Designing a minibinder against SsgA

This site on the sporulation protein SsgA from Frankiaceae mixes nonpolar patches with acidic side chains and stretches of exposed backbone. A binder has to cover the greasy parts while making up for the water it strips from the polar ones. Structures and outcomes here are computed rather than measured, with each effect on binding judged from a prediction model's assessment of the interface.

Target sequence: MSDRWSSEKNSIVGNMPIGQVMGNGERVPLTGLLRFDPTDPIAITLVVRMVGDQMVEWTFARDLLAAGGHQPAGVGDVRIGPSQGDRKWALTISLTGPEGQAELELPSRRVGTFLRQTYAAVPAEMEASLIDWGSEFESLLGPQKPTRDGSPDR

Starting binder, 66 residues: MDVEIELLKRIKSKYDGEPYVTLLFRLKPKDEPEPVYITLSVPESEAGKITEERIKEIYEEWKESQ

Here is the predicted structure of the unmutated complex.
Amino acid sequence: MSDRWSSEKNSIVGNMPIGQVMGNGERVPLTGLLRFDPTDPIAITLVVRMVGDQMVEWTFARDLLAAGGHQPAGVGDVRIGPSQGDRKWALTISLTGPEGQAELELPSRRVGTFLRQTYAAVPAEMEASLIDWGSEFESLLGPQKPTRDGSPDR
Amino acid sequence: MDVEIELLKRIKSKYDGEPYVTLLFRLKPKDEPEPVYITLSVPESEAGKITEERIKEIYEEWKESQ
């Protein structure tokens, strides 16, 4: 019997087919998965087996993925939204990285099942209690006091 | 200007053998009910350039493009 908060055995994985959308509109069939670690509940990792058996990973907020299931969400390097046109069964994840851009389609039903499992394991209101928020905050700002985390300019 | 900015997580990663960091931000505008999520992956050497001012610029540019 494993300890839920300290074991990789408690990770939630959702395997799924993934389509890479090409510039000409064709989809290249790939496989991959979404992974959630209950000890790090803010983040989701997307792992994709690319052509040539190269495994590529992207990490982004769980709540971003959840928001993207209902309407376009996200700014910057990860943007998620319902796929357009006749592909309403899918979600599109647009990724920008050092080598360029990728557009991936994931089946909405499998993403939804995965997310429901992750929220059942660690509800959104429990995320802060499982993470040392002070340590994560200090890592961004270093050992000095925060300056402007939405506070008035002083 | 009237937006609360939270760094949710800093994640170490690598791209093509080079060290990168992924920064996950949540922004809560005072005049809107829904948060905005900004995800940035940058070389680790450039993480210090991602200041609160820079995040506000990215948010405002995005709003203007809406």

The binder's third strand pairs with the target's backbone at Val75 and Asp77, while side chains from its first two strands reach toward target Ile42, Phe60 and Pro98. Substitutions always refer to the binder. Each trial is made from and compared with the incumbent, the best design so far.

Trial 1 is Tyr37Phe. This third-strand tyrosine lies against target Ala61, Asp63 and Leu64, and its backbone hydrogen-bonds to target Val75. Predicted affinity is about unchanged, and the starting design stays. Phenylalanine keeps these contacts, while a shift in pose lets binder Arg26 pair with target Asp63. The hydroxyl appears dispensable.

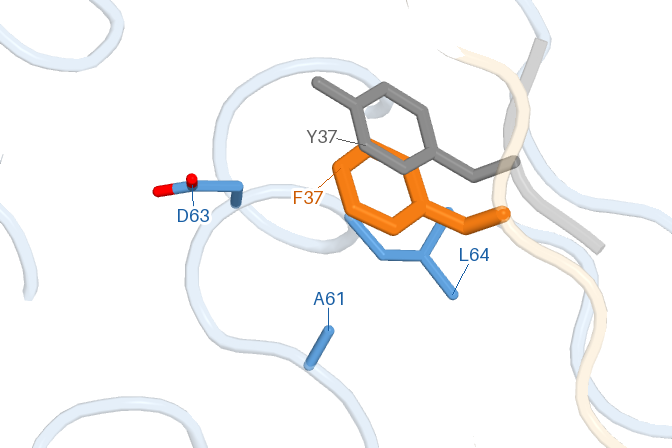
Tyr37Phe beside target Ala61, Asp63 and Leu64, with the old side chain gray, the new one orange and target residues blue. In every panel, a dashed line is a polar contact in that particular model; a bond that most other predictions lack is treated as absent in the text.

Trial 2 combines Glu4Ala/Leu8Ile/Tyr37Leu. In the first strand, Glu4 has no steady partner and Leu8 touches target Ile42, while Tyr37 covers the patch around target Leu64. The variant is far less likely to bind, by the model. No reliable pose emerges, so contacts cannot explain the loss or assign it to one substitution.

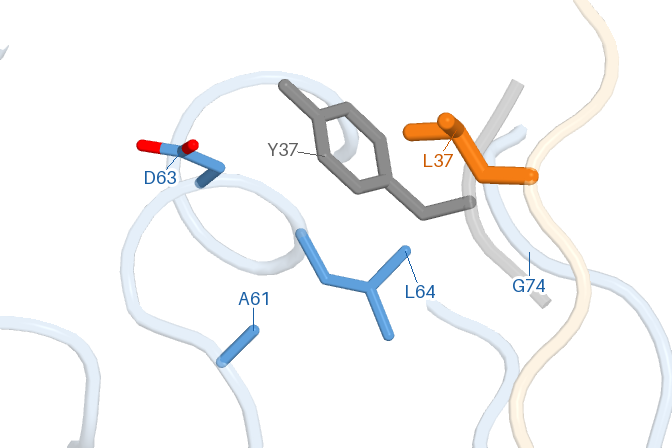
Tyr37Leu with target Ala61, Asp63, Leu64 and Gly74.

Trial 3, Tyr37Arg, puts a positive charge in place of the ring beside target Ala61, Asp63 and Leu64. It scores far below the incumbent. Arginine forms a salt bridge with Asp63 but leaves Ala61 and Leu64, and in the shifted pose binder Leu8 loses target Ile42. An exposed ion pair seems a poor trade for nonpolar packing.

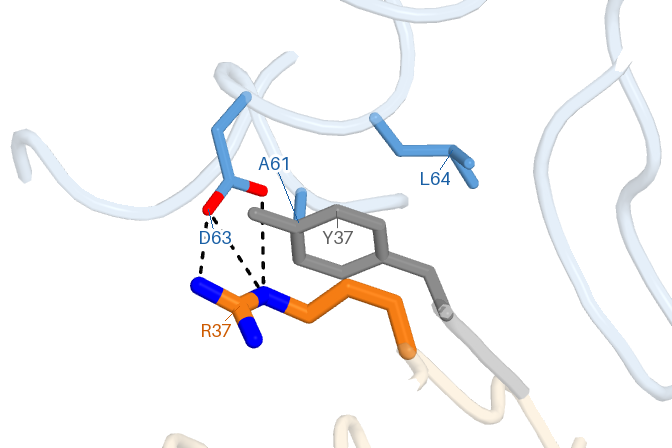
Tyr37Arg with target Ala61, Asp63 and Leu64.

Trial 4 makes Tyr37Phe/Ser41Asn/Glu52Asp. Besides the ring on the target's Leu64 patch, this alters Ser41, whose third-strand backbone bonds to target Asp77, and Glu52, which touches target Arg148 from the second helix. The design is predicted to bind more tightly and becomes the incumbent, carrying all three substitutions forward. The pose shifts, Phe37 and Asn41 keep their predecessors' contacts, and Asp52 has no steady partner. Tyr37Phe alone was neutral, so the other changes or the combination probably matter, though the contacts do not show how.

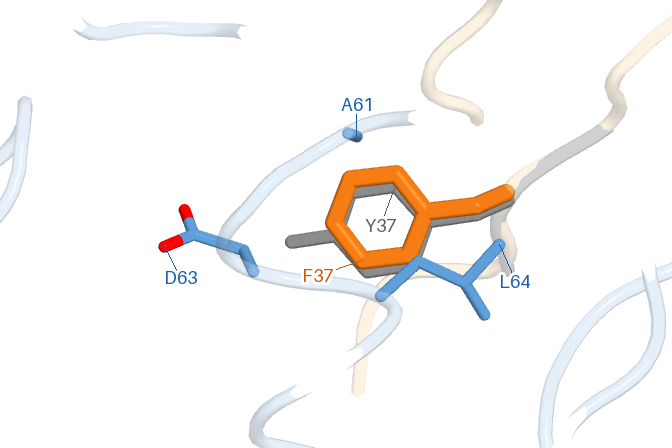
Tyr37Phe with target Ala61, Asp63 and Leu64.

Trial 5 tests Thr22His/Phe37Arg/Ile38Trp. Thr22 in the second strand grazes target Thr59, Phe37 covers the target's Leu64 patch, and Ile38 rests on target Val75. Predicted affinity falls steeply. The binder docks differently, with His22 against target Phe60 and Val78, Trp38 on Val75, and Arg37 keeping Leu64 but losing Ala61 and Asp63. Arginine was already costly at 37, although the two bulkier newcomers may contribute.

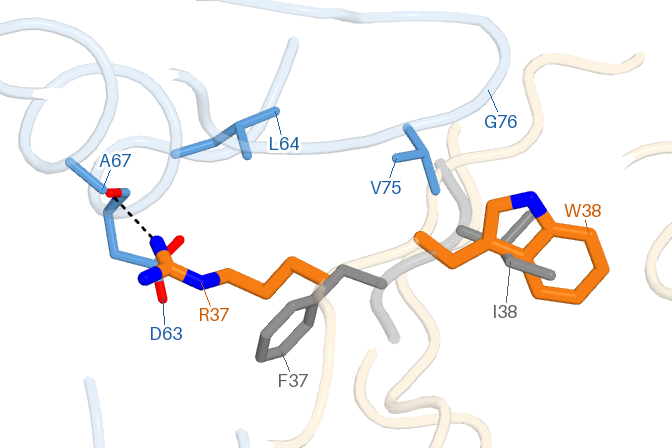
Phe37Arg and Ile38Trp near target Asp63, Leu64 and Val75, with the old binder laid onto the new pose.

Trial 6 is Tyr15Gln/Leu24Phe/Asn41Arg. Tyr15 in the first strand touches target Pro98 and hydrogen-bonds to target Glu99, Leu24 in the second meets target Phe60, and Asn41 bonds to target Asp77 through its backbone. The variant underperforms in silico. Gln15 retains only Pro98, and Arg41 keeps the backbone bond. Phe24 spreads onto target Ala43, Thr59 and Ala61, while binder Phe37 loses Ala61. The lost Glu99 bond or crowding between the rings could be responsible.

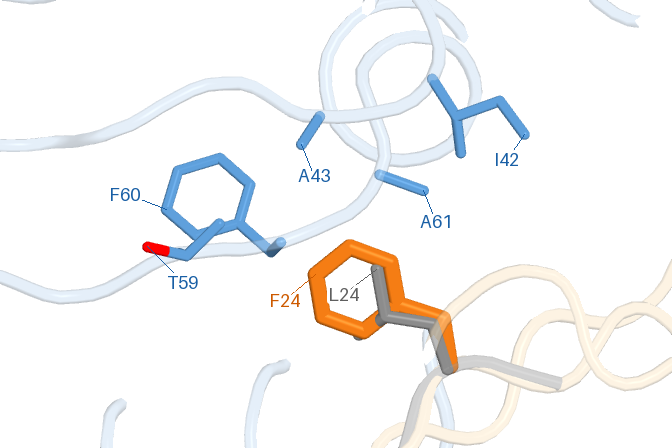
Leu24Phe near target Ala43, Thr59, Phe60 and Ala61, with the old binder laid onto the new pose.

Trial 7 brings together Tyr15Phe/Arg26His/Thr39Tyr. Tyr15 bonds to target Glu99, and second-strand Arg26 now pairs with target Glu125. Thr39 touches target Val78 while its backbone bonds to target Val75 and Asp77. The result scores far below the incumbent, and the model finds no dependable pose. A large ring at 39 might obstruct the strand pairing, but that substitution is not isolated.

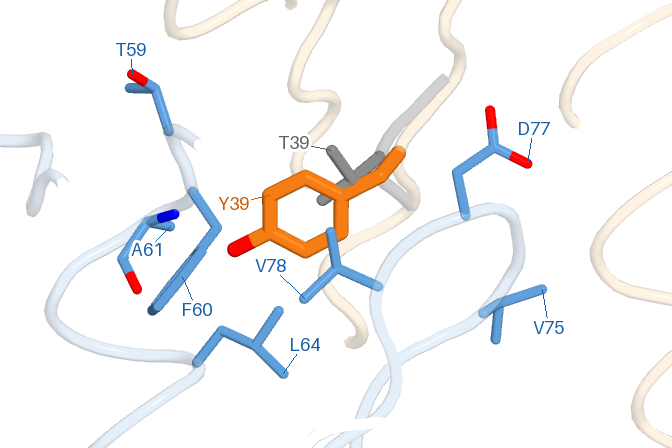
Thr39Tyr near target Phe60, Val75, Asp77 and Val78, with the variant laid onto the earlier design's pose.

Trial 8, Trp62Val, changes a second-helix residue that leans on target Val75. The binder is predicted to bind more weakly. Valine still reaches Val75, but it probably buries less of that loop than the broad indole and may support the helix less well.

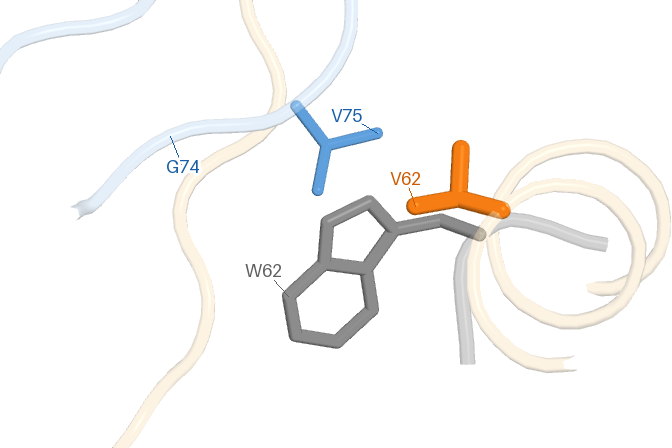
Trp62Val with target Gly74 and Val75.

Trial 9 makes Phe37Leu/Asn41Lys/Trp62Val, at residues that contact the target's Leu64 patch, Asp77 and Val75, respectively. Predicted affinity drops. Leu37 loses target Ala61 and Val62 only brushes Val75, while Lys41 gains target Pro98 and a salt bridge with target Glu99. Trp62Val was harmful alone and may account for the decline, leaving the value of the lysine unknown.

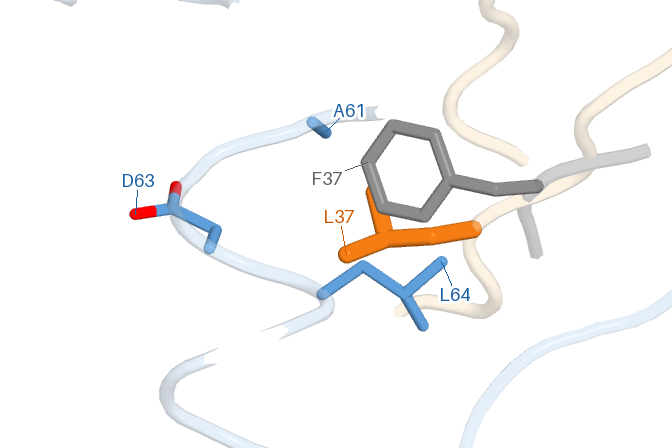
Phe37Leu with target Ala61, Asp63 and Leu64.

Trial 10 is Thr22Asp, at the residue that lightly touches target Thr59. This design is less likely to bind, by the model. The contact remains just as faint and does not explain the result. Aspartate is a poorer strand former than threonine, and its charge may be unwelcome near an acidic surface.

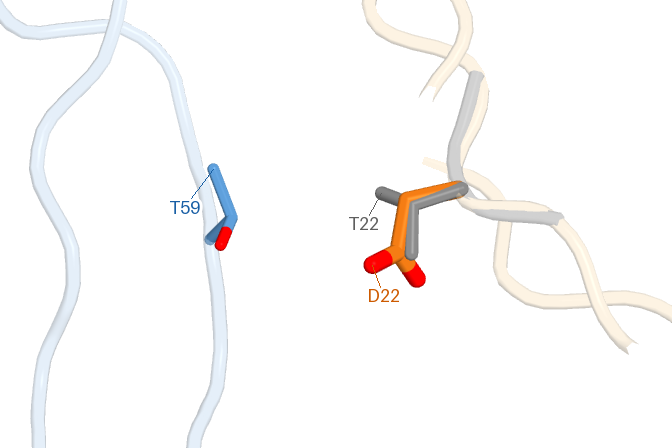
Thr22Asp with target Thr59.

Trial 11 combines Leu8Met/Arg26Leu/Leu40Lys. Leu8 sits on target Ile42, Arg26 pairs with target Glu125, and third-strand Leu40 skims target Gly76 and Asp77. The incumbent outperforms this variant in silico. Met8 keeps Ile42, Leu26 has no steady partner, and Lys40 forms a salt bridge with Asp77. The pose shifts, and binder Lys9 no longer packs against target Asp40. The new ion pair apparently fails to offset the other changes.

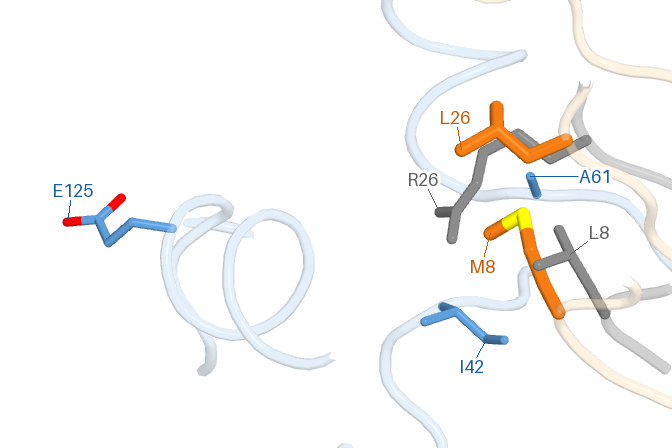
Leu8Met and Arg26Leu with target Ile42, Ala61 and Glu125.

Trial 12 tests Tyr20Glu/Leu24Phe/Asn41Phe. Second-strand Tyr20 lies on target Pro98, Leu24 meets target Phe60, and Asn41 bonds to target Asp77. Binding is predicted to be much weaker. Glu20 still touches Pro98, Phe24 spreads from target Ile42 to Ala61, and Phe41 reaches target Trp58, Val78 and Thr96. In the shifted pose, however, binder Tyr15 loses its packing on target Pro98 and Glu99, and Phe37 again loses Ala61. The added bulk may displace existing contacts, and Glu20 may repel Glu99.

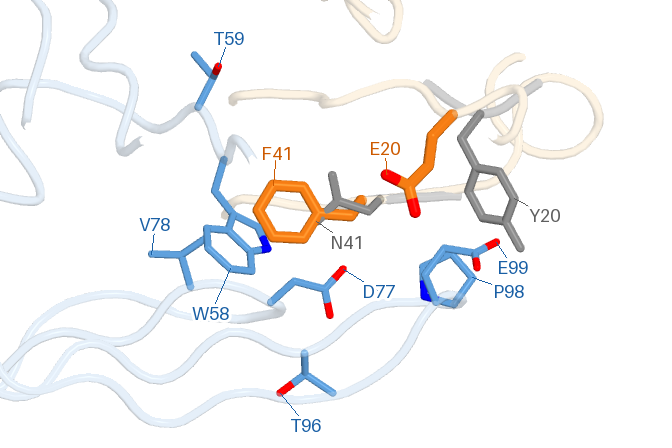
Asn41Phe and Tyr20Glu near target Trp58, Asp77, Val78, Thr96, Pro98 and Glu99.

Trial 13, Arg26Lys, swaps one cation for another at the salt bridge with target Glu125. It scores about level with the incumbent, which stays. Lysine makes no steady target contact, suggesting that this bridge contributes little.

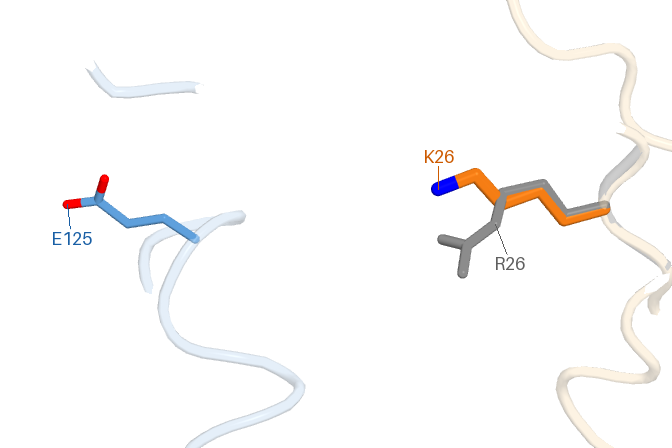
Arg26Lys with target Glu125.

Trial 14 changes the first strand with Leu8Lys/Lys9Thr/Tyr15Leu. The old residues provide packing on target Ile42, a salt bridge with target Asp40, and contacts with target Pro98 and Glu99, respectively. Predicted affinity falls. In a shifted pose, Lys8 has no steady partner, Thr9 and binder Leu7 take over Ile42, and Leu15 merely grazes target Met55. Losing anchors at both ends of the strand is a plausible cause.

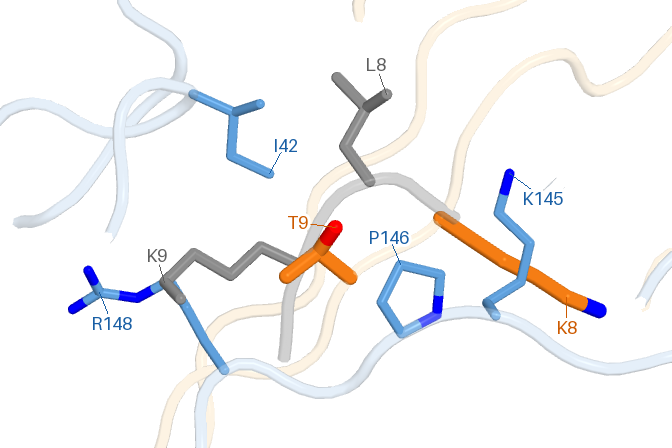
Leu8Lys and Lys9Thr near target Ile42, Lys145, Pro146 and Arg148, with the old binder laid onto the new pose.

Trial 15 is Ser13Tyr, at a first-strand position with no steady target contact. The variant is predicted to bind more tightly and takes over as incumbent. Tyr13 settles against target Pro98, and the pose adjusts so that binder Asn41 hydrogen-bonds to the backbone of target Thr96. Aromatic faces pack well against proline rings, which, together with the new bond, probably explains the gain.

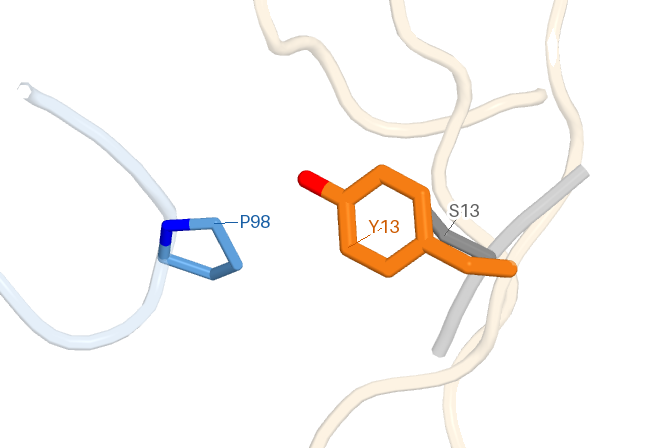
Ser13Tyr with target Pro98.

Trial 16, Leu24Thr, replaces the leucine resting on target Phe60. It underperforms the incumbent in silico. Threonine loses Phe60 and only skims target Ala61, so it is probably too short and polar for this spot.

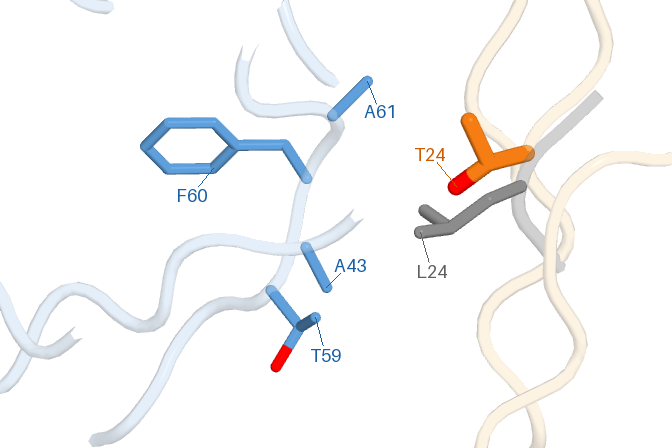
Leu24Thr with target Ala43, Thr59, Phe60 and Ala61.

The best design overall comes from trial 15 and carries Ser13Tyr/Tyr37Phe/Ser41Asn/Glu52Asp. It scores above the start and has a confidently predicted interface.

Final sequence: MDVEIELLKRIKYKYDGEPYVTLLFRLKPKDEPEPVFITLNVPESEAGKITDERIKEIYEEWKESQ

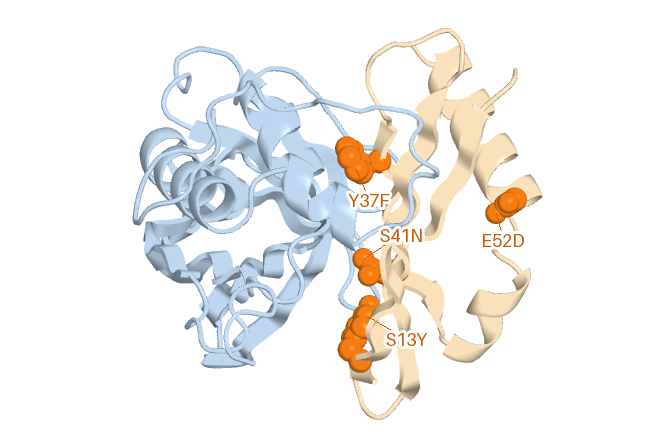
The whole final complex, with the target pale blue, the binder pale orange and side chains that differ from the start as orange spheres.

The predictions favor a binder that pairs its backbone at 37, 39 and 41 with target Val75 and Asp77 and surrounds that seam with well-fitted, largely nonpolar side chains. Single substitutions support phenylalanine or tyrosine at 37 for the target's Ala61 and Leu64, leucine at 24 for Phe60, tryptophan at 62 for Val75, and tyrosine at 13 for Pro98. Binder Tyr15 and Tyr20 also cover Pro98, Asn41 bonds to target Thr96, and Leu8 and Lys9 hold target Ile42 and Asp40, though none of these positions was varied alone.

The model disfavors arginine at 37, aspartate at 22, threonine at 24 and valine at 62. Extra bulk at 24, 39 or 41 appears only in combinations that score worse, so it calls for caution. Salt bridges to the target's acidic residues are no dependable route to higher predicted affinity, especially when they cost existing packing.